# Editing a minibinder against an Rhs protein

The target is the Type IV secretion protein Rhs from Sutterellaceae.

Target sequence: MKDSQEIRTTRRAVIMGLLLAASGAAFADTKFYDRYGSYTGKRTDDGKFYDRYGAYQGKVSKDGKFYDRSGAYQGKQSSDGKYYDRYGAYQGKQSKDGKYYDRNGAYDGKKSKDGKYYDRYGAYQGKAQ

Starting binder: MTVRYVIEFVRRLGIHFLEVREKGSRRRIDIPVAAKVGDDREVDLPEGLTEEEIVAEVSRLLA

Structure prediction before any mutation:
Amino acid sequence: MKDSQEIRTTRRAVIMGLLLAASGAAFADTKFYDRYGSYTGKRTDDGKFYDRYGAYQGKVSKDGKFYDRSGAYQGKQSSDGKYYDRYGAYQGKQSKDGKYYDRNGAYDGKKSKDGKYYDRYGAYQGKAQ
Amino acid sequence: MTVRYVIEFVRRLGIHFLEVREKGSRRRIDIPVAAKVGDDREVDLPEGLTEEEIVAEVSRLLA
Repeated sequence: MKDSQEIRTTRRAVIMGLLLAASGAAFADTKFYDRYGSYTGKRTDDGKFYDRYGAYQGKVSKDGKFYDRSGAYQGKQSSDGKYYDRYGAYQGKQSKDGKYYDRNGAYDGKKSKDGKYYDRYGAYQGKAQ
Repeated sequence: MTVRYVIEFVRRLGIHFLEVREKGSRRRIDIPVAAKVGDDREVDLPEGLTEEEIVAEVSRLLA
């Protein structure tokens, strides 16, 4: 009983764990909506962006590098949340608390835990889900 | 005939949005993009383009 259940549970838990991780977060697209609730496009789990018409709009690789729709490198986000353009010029950052700052250090809005975005004036601007 | 469009890159949700609107219009097309390409600008496009054609032409001009 224990050996049979343990073996099946272990393989099922690994498969279930992989399926939960893969089918939950890893395979789900992130959909973007504007302030009026209108669908604008999505980002797939492999980092590719598509507009509402299905046209490819670039990607972010797992190492944080951004590429435009033509495949040209356009910048990166480093692990500390800072953004740089393709020339290495600082473009701003996202702090751990969800607040964004532009290249001049000026507050540029925030993302709440539920995926809603508010601009620098506190006005709702859309969400990701 | 041509129509003047305003093109802006705006960072939201940790990503860039390309925002496209006819100058003087409140109606805006928002496109989630992986990266900012160049600076905000204004361009002239032919009158009568569909929304999809506008997005495609703007994307091409931002090369």

Every structure and every verdict on binding here is computed rather than measured.

## Design 1

Q: What does Leu13→Met, in a binder loop, do?

A: Predicted binding is essentially unchanged. Leucine rests against target Tyr117, Lys127 and Ala128, while methionine keeps only Tyr117, suggesting that either hydrophobic side chain will serve. The starting binder remains the working design.

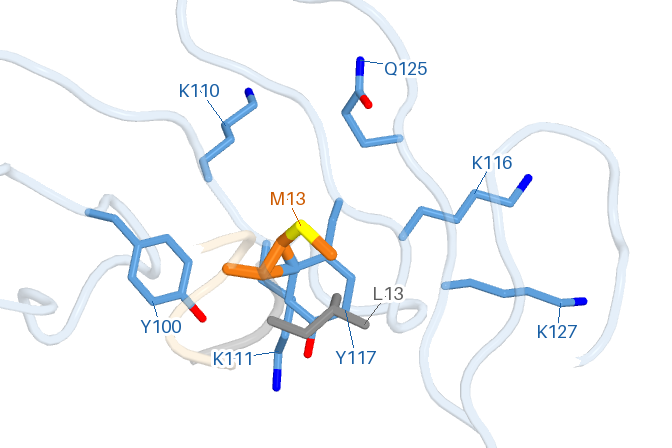
Leu13→Met near target Tyr117 and Lys127, with the old side chain gray, the new one orange and target residues blue. Each close-up shows one of several predicted models, with close polar atoms joined by dashes; the discussion ignores those that don't recur across predictions.

## Design 2

Q: What about Ser59→Asn, in the binder's helix?

A: The modelled interaction gets stronger. Serine simply leans on target Arg69, whereas asparagine hydrogen-bonds to target Asp51, Gln57 and Arg69, and its backbone also bonds to Arg69. The longer side chain, whose amide both donates and accepts hydrogen bonds, probably suits this polar patch. Elsewhere, binder Arg28 gains a hydrogen bond to target Gln125. The edit is carried forward.

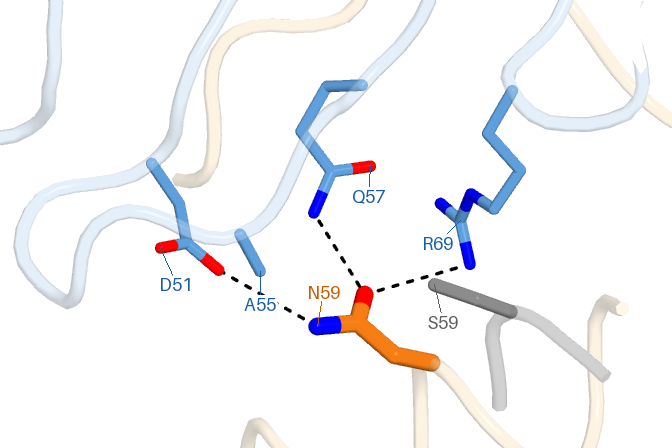
Ser59→Asn with target Asp51, Gln57 and Arg69.

## Design 3

Q: How does reversing a loop charge with Arg28→Glu play out?

A: Predicted binding is reduced. Glutamate replaces a like-charge pairing with a salt bridge to target Arg35, but gives up the hydrogen bond to target Gln125, which may matter more here. Arginine stays.

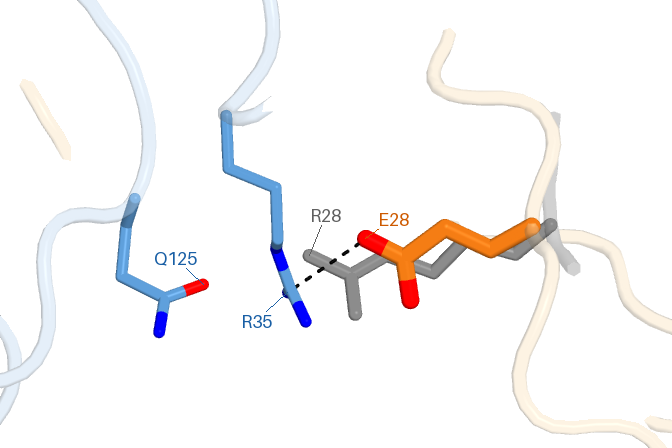
Arg28→Glu with target Arg35 and Gln125.

## Design 4

Q: What follows from Phe9→Asn/Leu13→Met/Val33→Met?

A: The modelled interaction weakens, and the set is dropped. Position 9, in the first strand, has no lasting target contact either way. Position 13 keeps its backbone hydrogen bond to target Tyr100 while changing some neighbours, and position 33, in the third strand, stays against target Gln57. These contacts reveal no single cause.

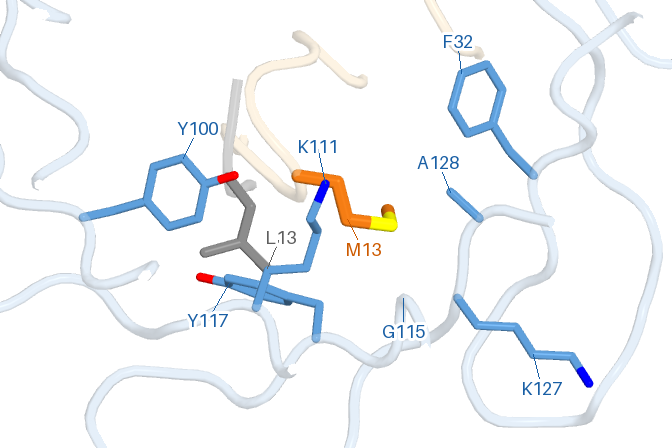
Leu13→Met near target Tyr100, Lys111, Tyr117 and Lys127.

## Design 5

Q: What happens with Glu51→Ala, in the helix?

A: Predicted binding falls. Glutamate only grazes target Arg52 and Tyr53, yet without it the binder sits differently, with alanine against target Arg69. The acid may help orient the helix, and it is retained.

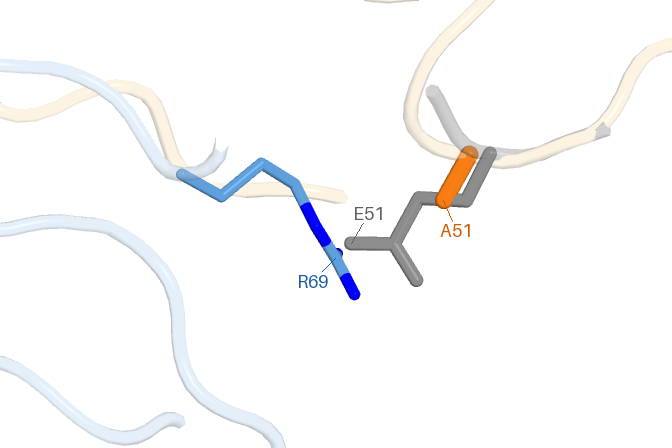
Glu51→Ala near target Arg69, with the old binder laid onto the new pose.

## Design 6

Q: And Ala34→Met, in the loop after the third strand?

A: Predicted binding is greatly reduced. Alanine nestles against target Phe49, Gly58 and Lys59 and forms a backbone-to-backbone hydrogen bond with target Gln57. With methionine the binder cannot be placed reliably, probably because so close an approach leaves little room. Alanine stays.

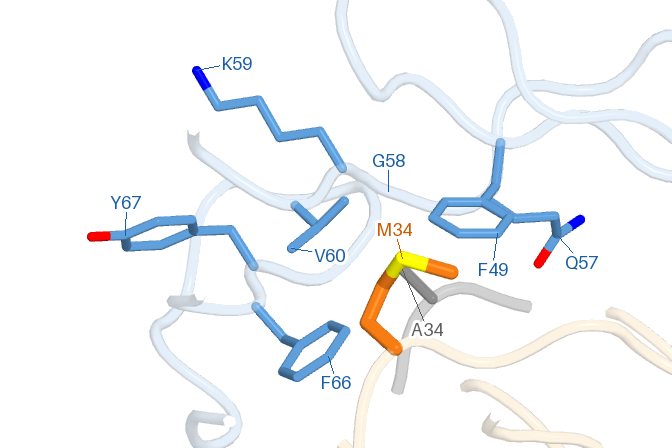
Ala34→Met with target Phe49, Gln57, Gly58 and Lys59.

## Design 7

Q: What is the effect of Arg12→Glu/Glu51→Asp/Ala63→Glu?

A: The modelled interaction gets far weaker. Binder Arg12 had lain against target Tyr117 and Gln125, while Glu51 and the terminal Ala63 were marginal contacts. Now no dependable complex emerges. Added negative charge could be responsible, but the edits cannot be separated, and none is kept.

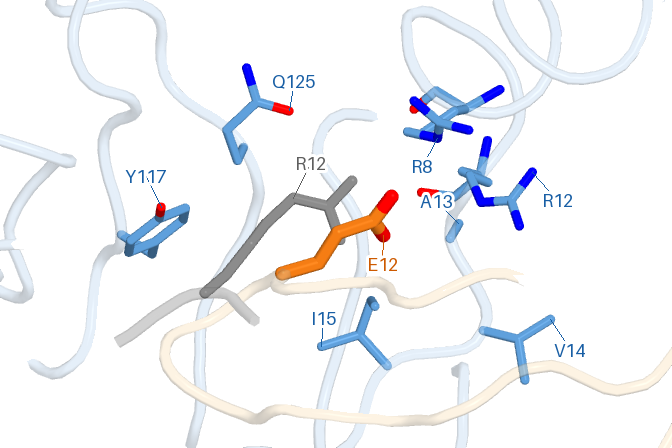
Arg12→Glu, with target residues including Tyr117 and Gln125.

## Design 8

Q: How does the helix edit Glu52→Asp fare?

A: It reduces predicted binding and is set aside. Glutamate lies against target Tyr53, while aspartate, one carbon shorter, merely brushes target Arg52. Since the charge is the same, reach seems to matter, although binder Arg11 and Arg12 also lose contacts.

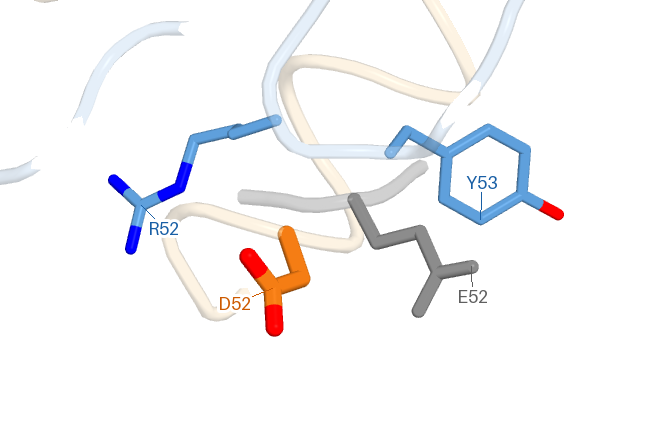
Glu52→Asp with target Arg52 and Tyr53.

## Design 9

Q: What does Arg12→Tyr do in the first strand?

A: The modelled interaction gets weaker. Tyrosine still meets target Tyr117 and Gln125 and adds Asp119, so lost contacts are not the explanation. Arginine's positive charge may be better suited near that acid, and arginine stays.

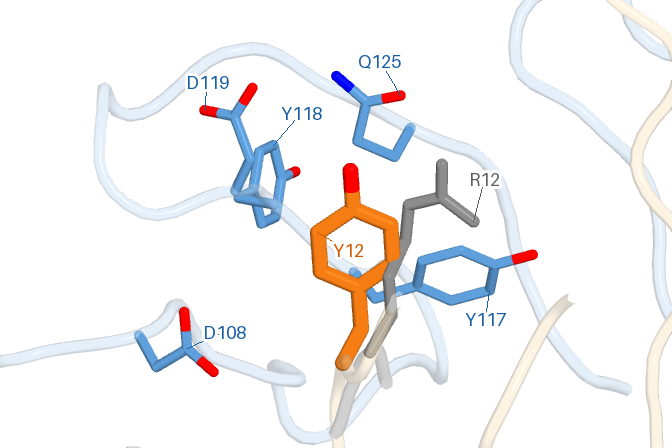
Arg12→Tyr with target Tyr117, Asp119 and Gln125.

## Design 10

Q: What comes of Leu13→Met/His16→Phe/Val33→Met?

A: Predicted binding is improved. Position 13 keeps only target Tyr117, position 16 in the second strand loses a faint contact with target Phe66, and position 33 remains against target Gln57. Binder Arg12 gains a hydrogen bond to target Gln125, while binder Arg11 loses one to the backbone of target Gln91. The contacts do not clearly explain the gain. All three edits join the working design.

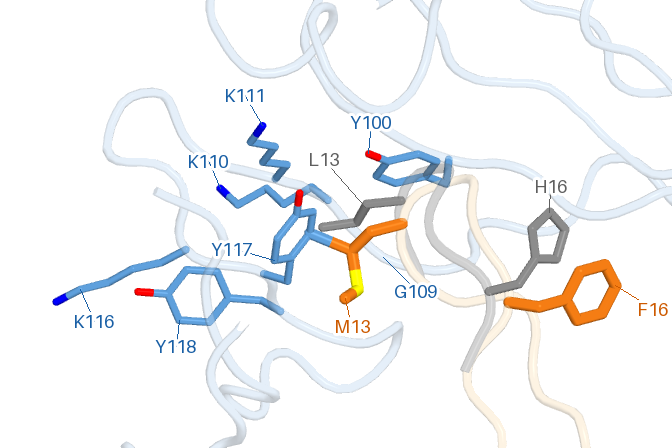
Leu13→Met/His16→Phe, with target Tyr100, Lys110, Lys111 and Tyr117.

## Design 11

Q: What about Met13→Val/Pro32→Gly/Lys36→Ser?

A: Predicted binding drops sharply, and the set is discarded. Binder Met13 had touched target Tyr117, and loop residue Lys36 had skimmed target Gln74. Binder Pro32, in the third strand, had fitted against target Phe32, Thr40 and Gly41. The new placement is uncertain. Losing proline's rigid ring is a plausible cause, but it is not isolated.

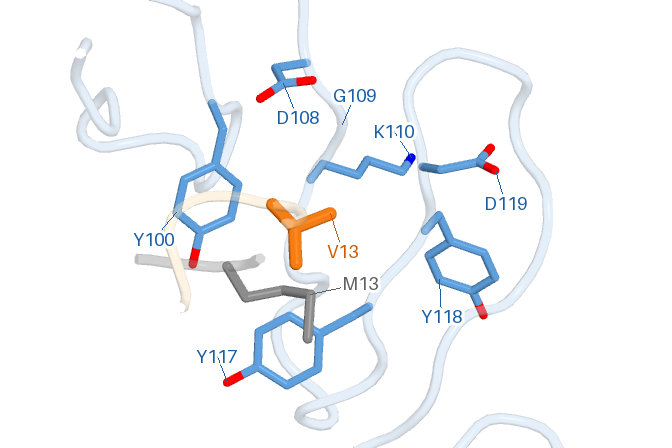
Met13→Val near target Tyr100 and Tyr117.

## Design 12

Q: How does the binder respond to Ala34→His?

A: The modelled interaction becomes much weaker. Alanine's close fit against target Phe49, Gly58 and Lys59 gives way to an unreliable placement. Histidine and methionine differ chemically but are both larger than alanine, which points to size. The edit is dropped.

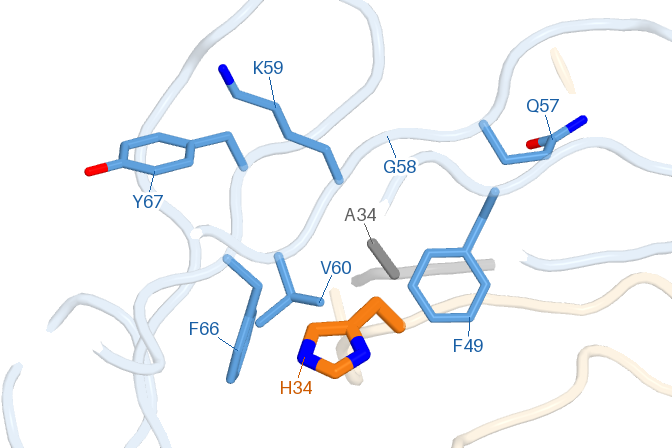
Ala34→His with target Phe49, Gly58 and Lys59.

## Design 13

Q: What happens with the loop edit Gly14→Ile?

A: Predicted binding is reduced. Glycine hardly reaches target Tyr83 and Tyr100. Isoleucine contacts both, plus target Phe66 and Gln77, but binder Arg11 loses its contact with Tyr83. A branched side chain may crowd its neighbours or strain the turn. Glycine stays.

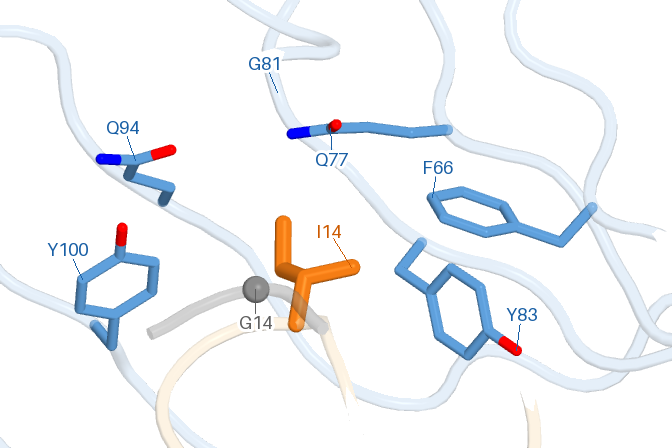
Gly14→Ile with target Phe66, Gln77, Tyr83 and Tyr100.

## Design 14

Q: What does removing a methyl group with Ala35→Gly do?

A: It greatly weakens the modelled interaction. This loop alanine rests on target Gln74, and with glycine no trustworthy arrangement is found. Lost contact and a floppier loop could both contribute. Alanine is retained.

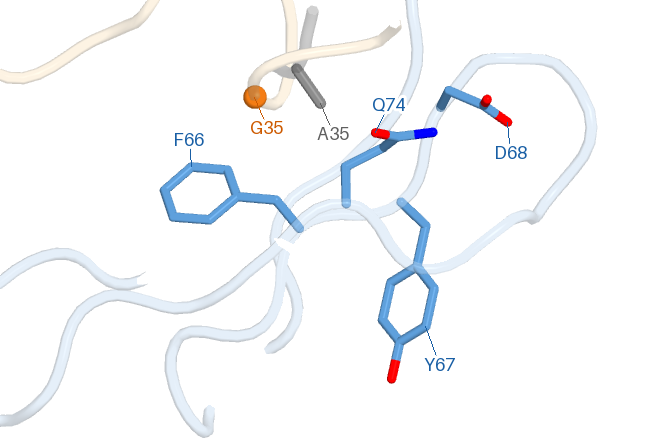
Ala35→Gly with target Asp68 and Gln74.

## Design 15

Q: How does Arg11→Lys/Arg26→Val/Glu52→Ser turn out?

A: Predicted binding is much reduced. Strand position 11 still meets target Tyr83, helix position 52 still meets target Tyr53, and loop position 26 trades a glancing contact with target Arg35 for one with Tyr36. Such small shifts leave the large loss unexplained. None of the edits is kept.

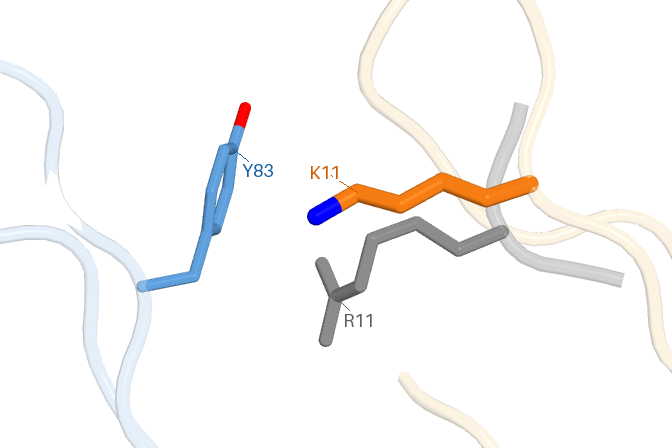
Arg11→Lys with target Tyr83.

## Design 16

Q: What does Phe9→Asn do on its own?

A: The modelled interaction gets stronger, and the edit is carried forward. Neither side chain touches the target consistently, and binder Arg12 and Val37 each lose an interaction, so the contacts offer no explanation. This binder differs from design 4 only by His16→Phe, which suggests that Phe16 helps and that the value of Asn9 depends on its surroundings.

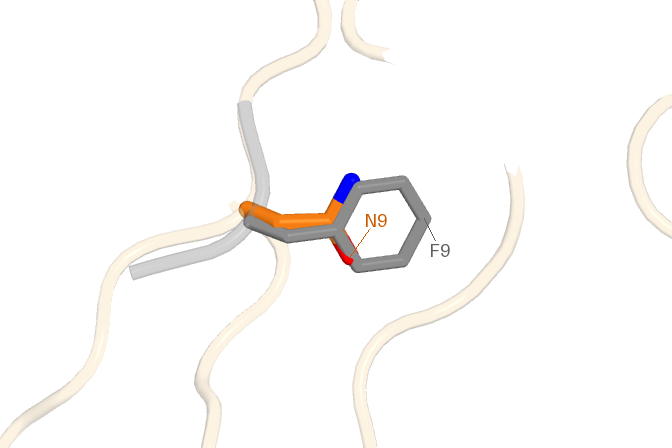
Phe9→Asn, with no target residue close enough to draw.

## Design 17

Q: And Ile31→Tyr, in the third strand?

A: Predicted binding falls steeply. Tyrosine keeps isoleucine's contact with target Gln57 and adds Asp51, while binder Asp30 leaves target Thr40. The ring may intrude on the polar patch used by binder Asn59. Isoleucine stays.

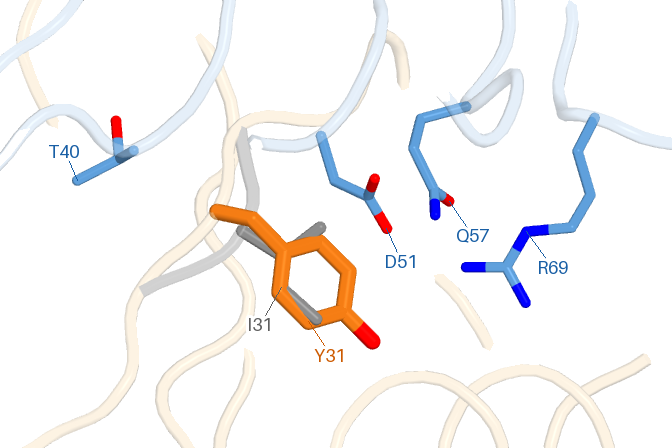
Ile31→Tyr with target Thr40, Asp51, Gln57 and Arg69.

## Design 18

Q: What results from Met33→Leu/Ala34→His/Asn59→Arg?

A: The modelled interaction is far weaker, and the set is rejected. All three original residues had engaged target Gln57, and now the binder has no reliable placement. Ala34→His alone was enough for such a loss in design 12, so little can be learned about the other edits.

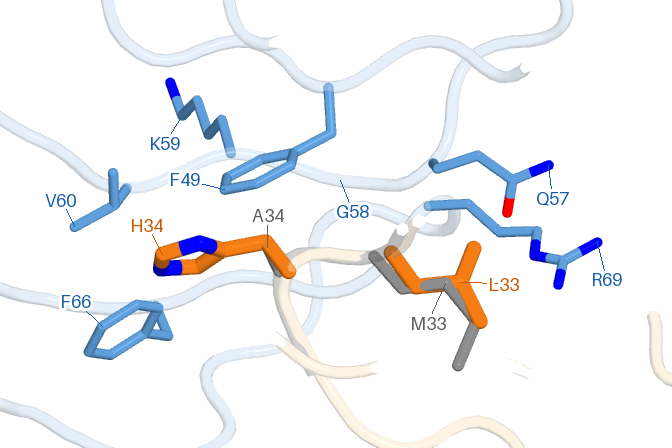
Met33→Leu/Ala34→His laid onto the earlier design's pose, near target Phe49, Gln57 and Lys59.

## The overall best design

Design 16 is the best, with predicted binding greatly improved over the start. It carries Phe9→Asn/Leu13→Met/His16→Phe/Val33→Met/Ser59→Asn.

Final binder: MTVRYVIENVRRMGIFFLEVREKGSRRRIDIPMAAKVGDDREVDLPEGLTEEEIVAEVNRLLA

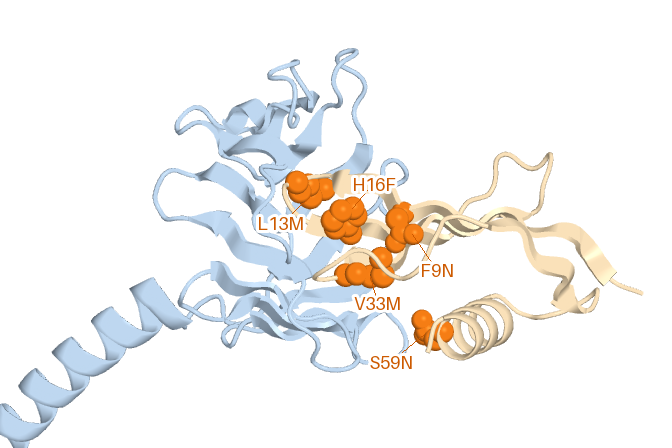
The final complex, with the target pale blue, the binder pale orange and side chains that differ from the start as orange spheres.

## What this target wants from a binder

The predictions favor a close, largely hydrophobic fit against the target's strands. Binder Met13, Ile15, Phe17 and Pro32 gather around target Phe32, while binder Ile15 and Ala34 cover target Phe49. Binder Ile31 and Met33 flank target Gln57, whose backbone pairs with that of binder Ala34. Alanine is favored at binder positions 34 and 35, and glycine at 14.

Around this core, the predictions favor polar side chains with enough reach: Asn59 for target Asp51, Gln57 and Arg69, Glu51 and Glu52 beside target Tyr53, and Arg12 against target Tyr117. They also favor binder Asn9 together with Phe16, although neither steadily touches the target.

The edits to avoid, judging by predicted binding, are bulk at binder positions 14 and 34, tyrosine at 12 or 31, glycine at 35, shorter side chains at 51 and 52, and charge reversal at 28. Extra contacts, even a salt bridge, do not guarantee a stronger modelled interaction.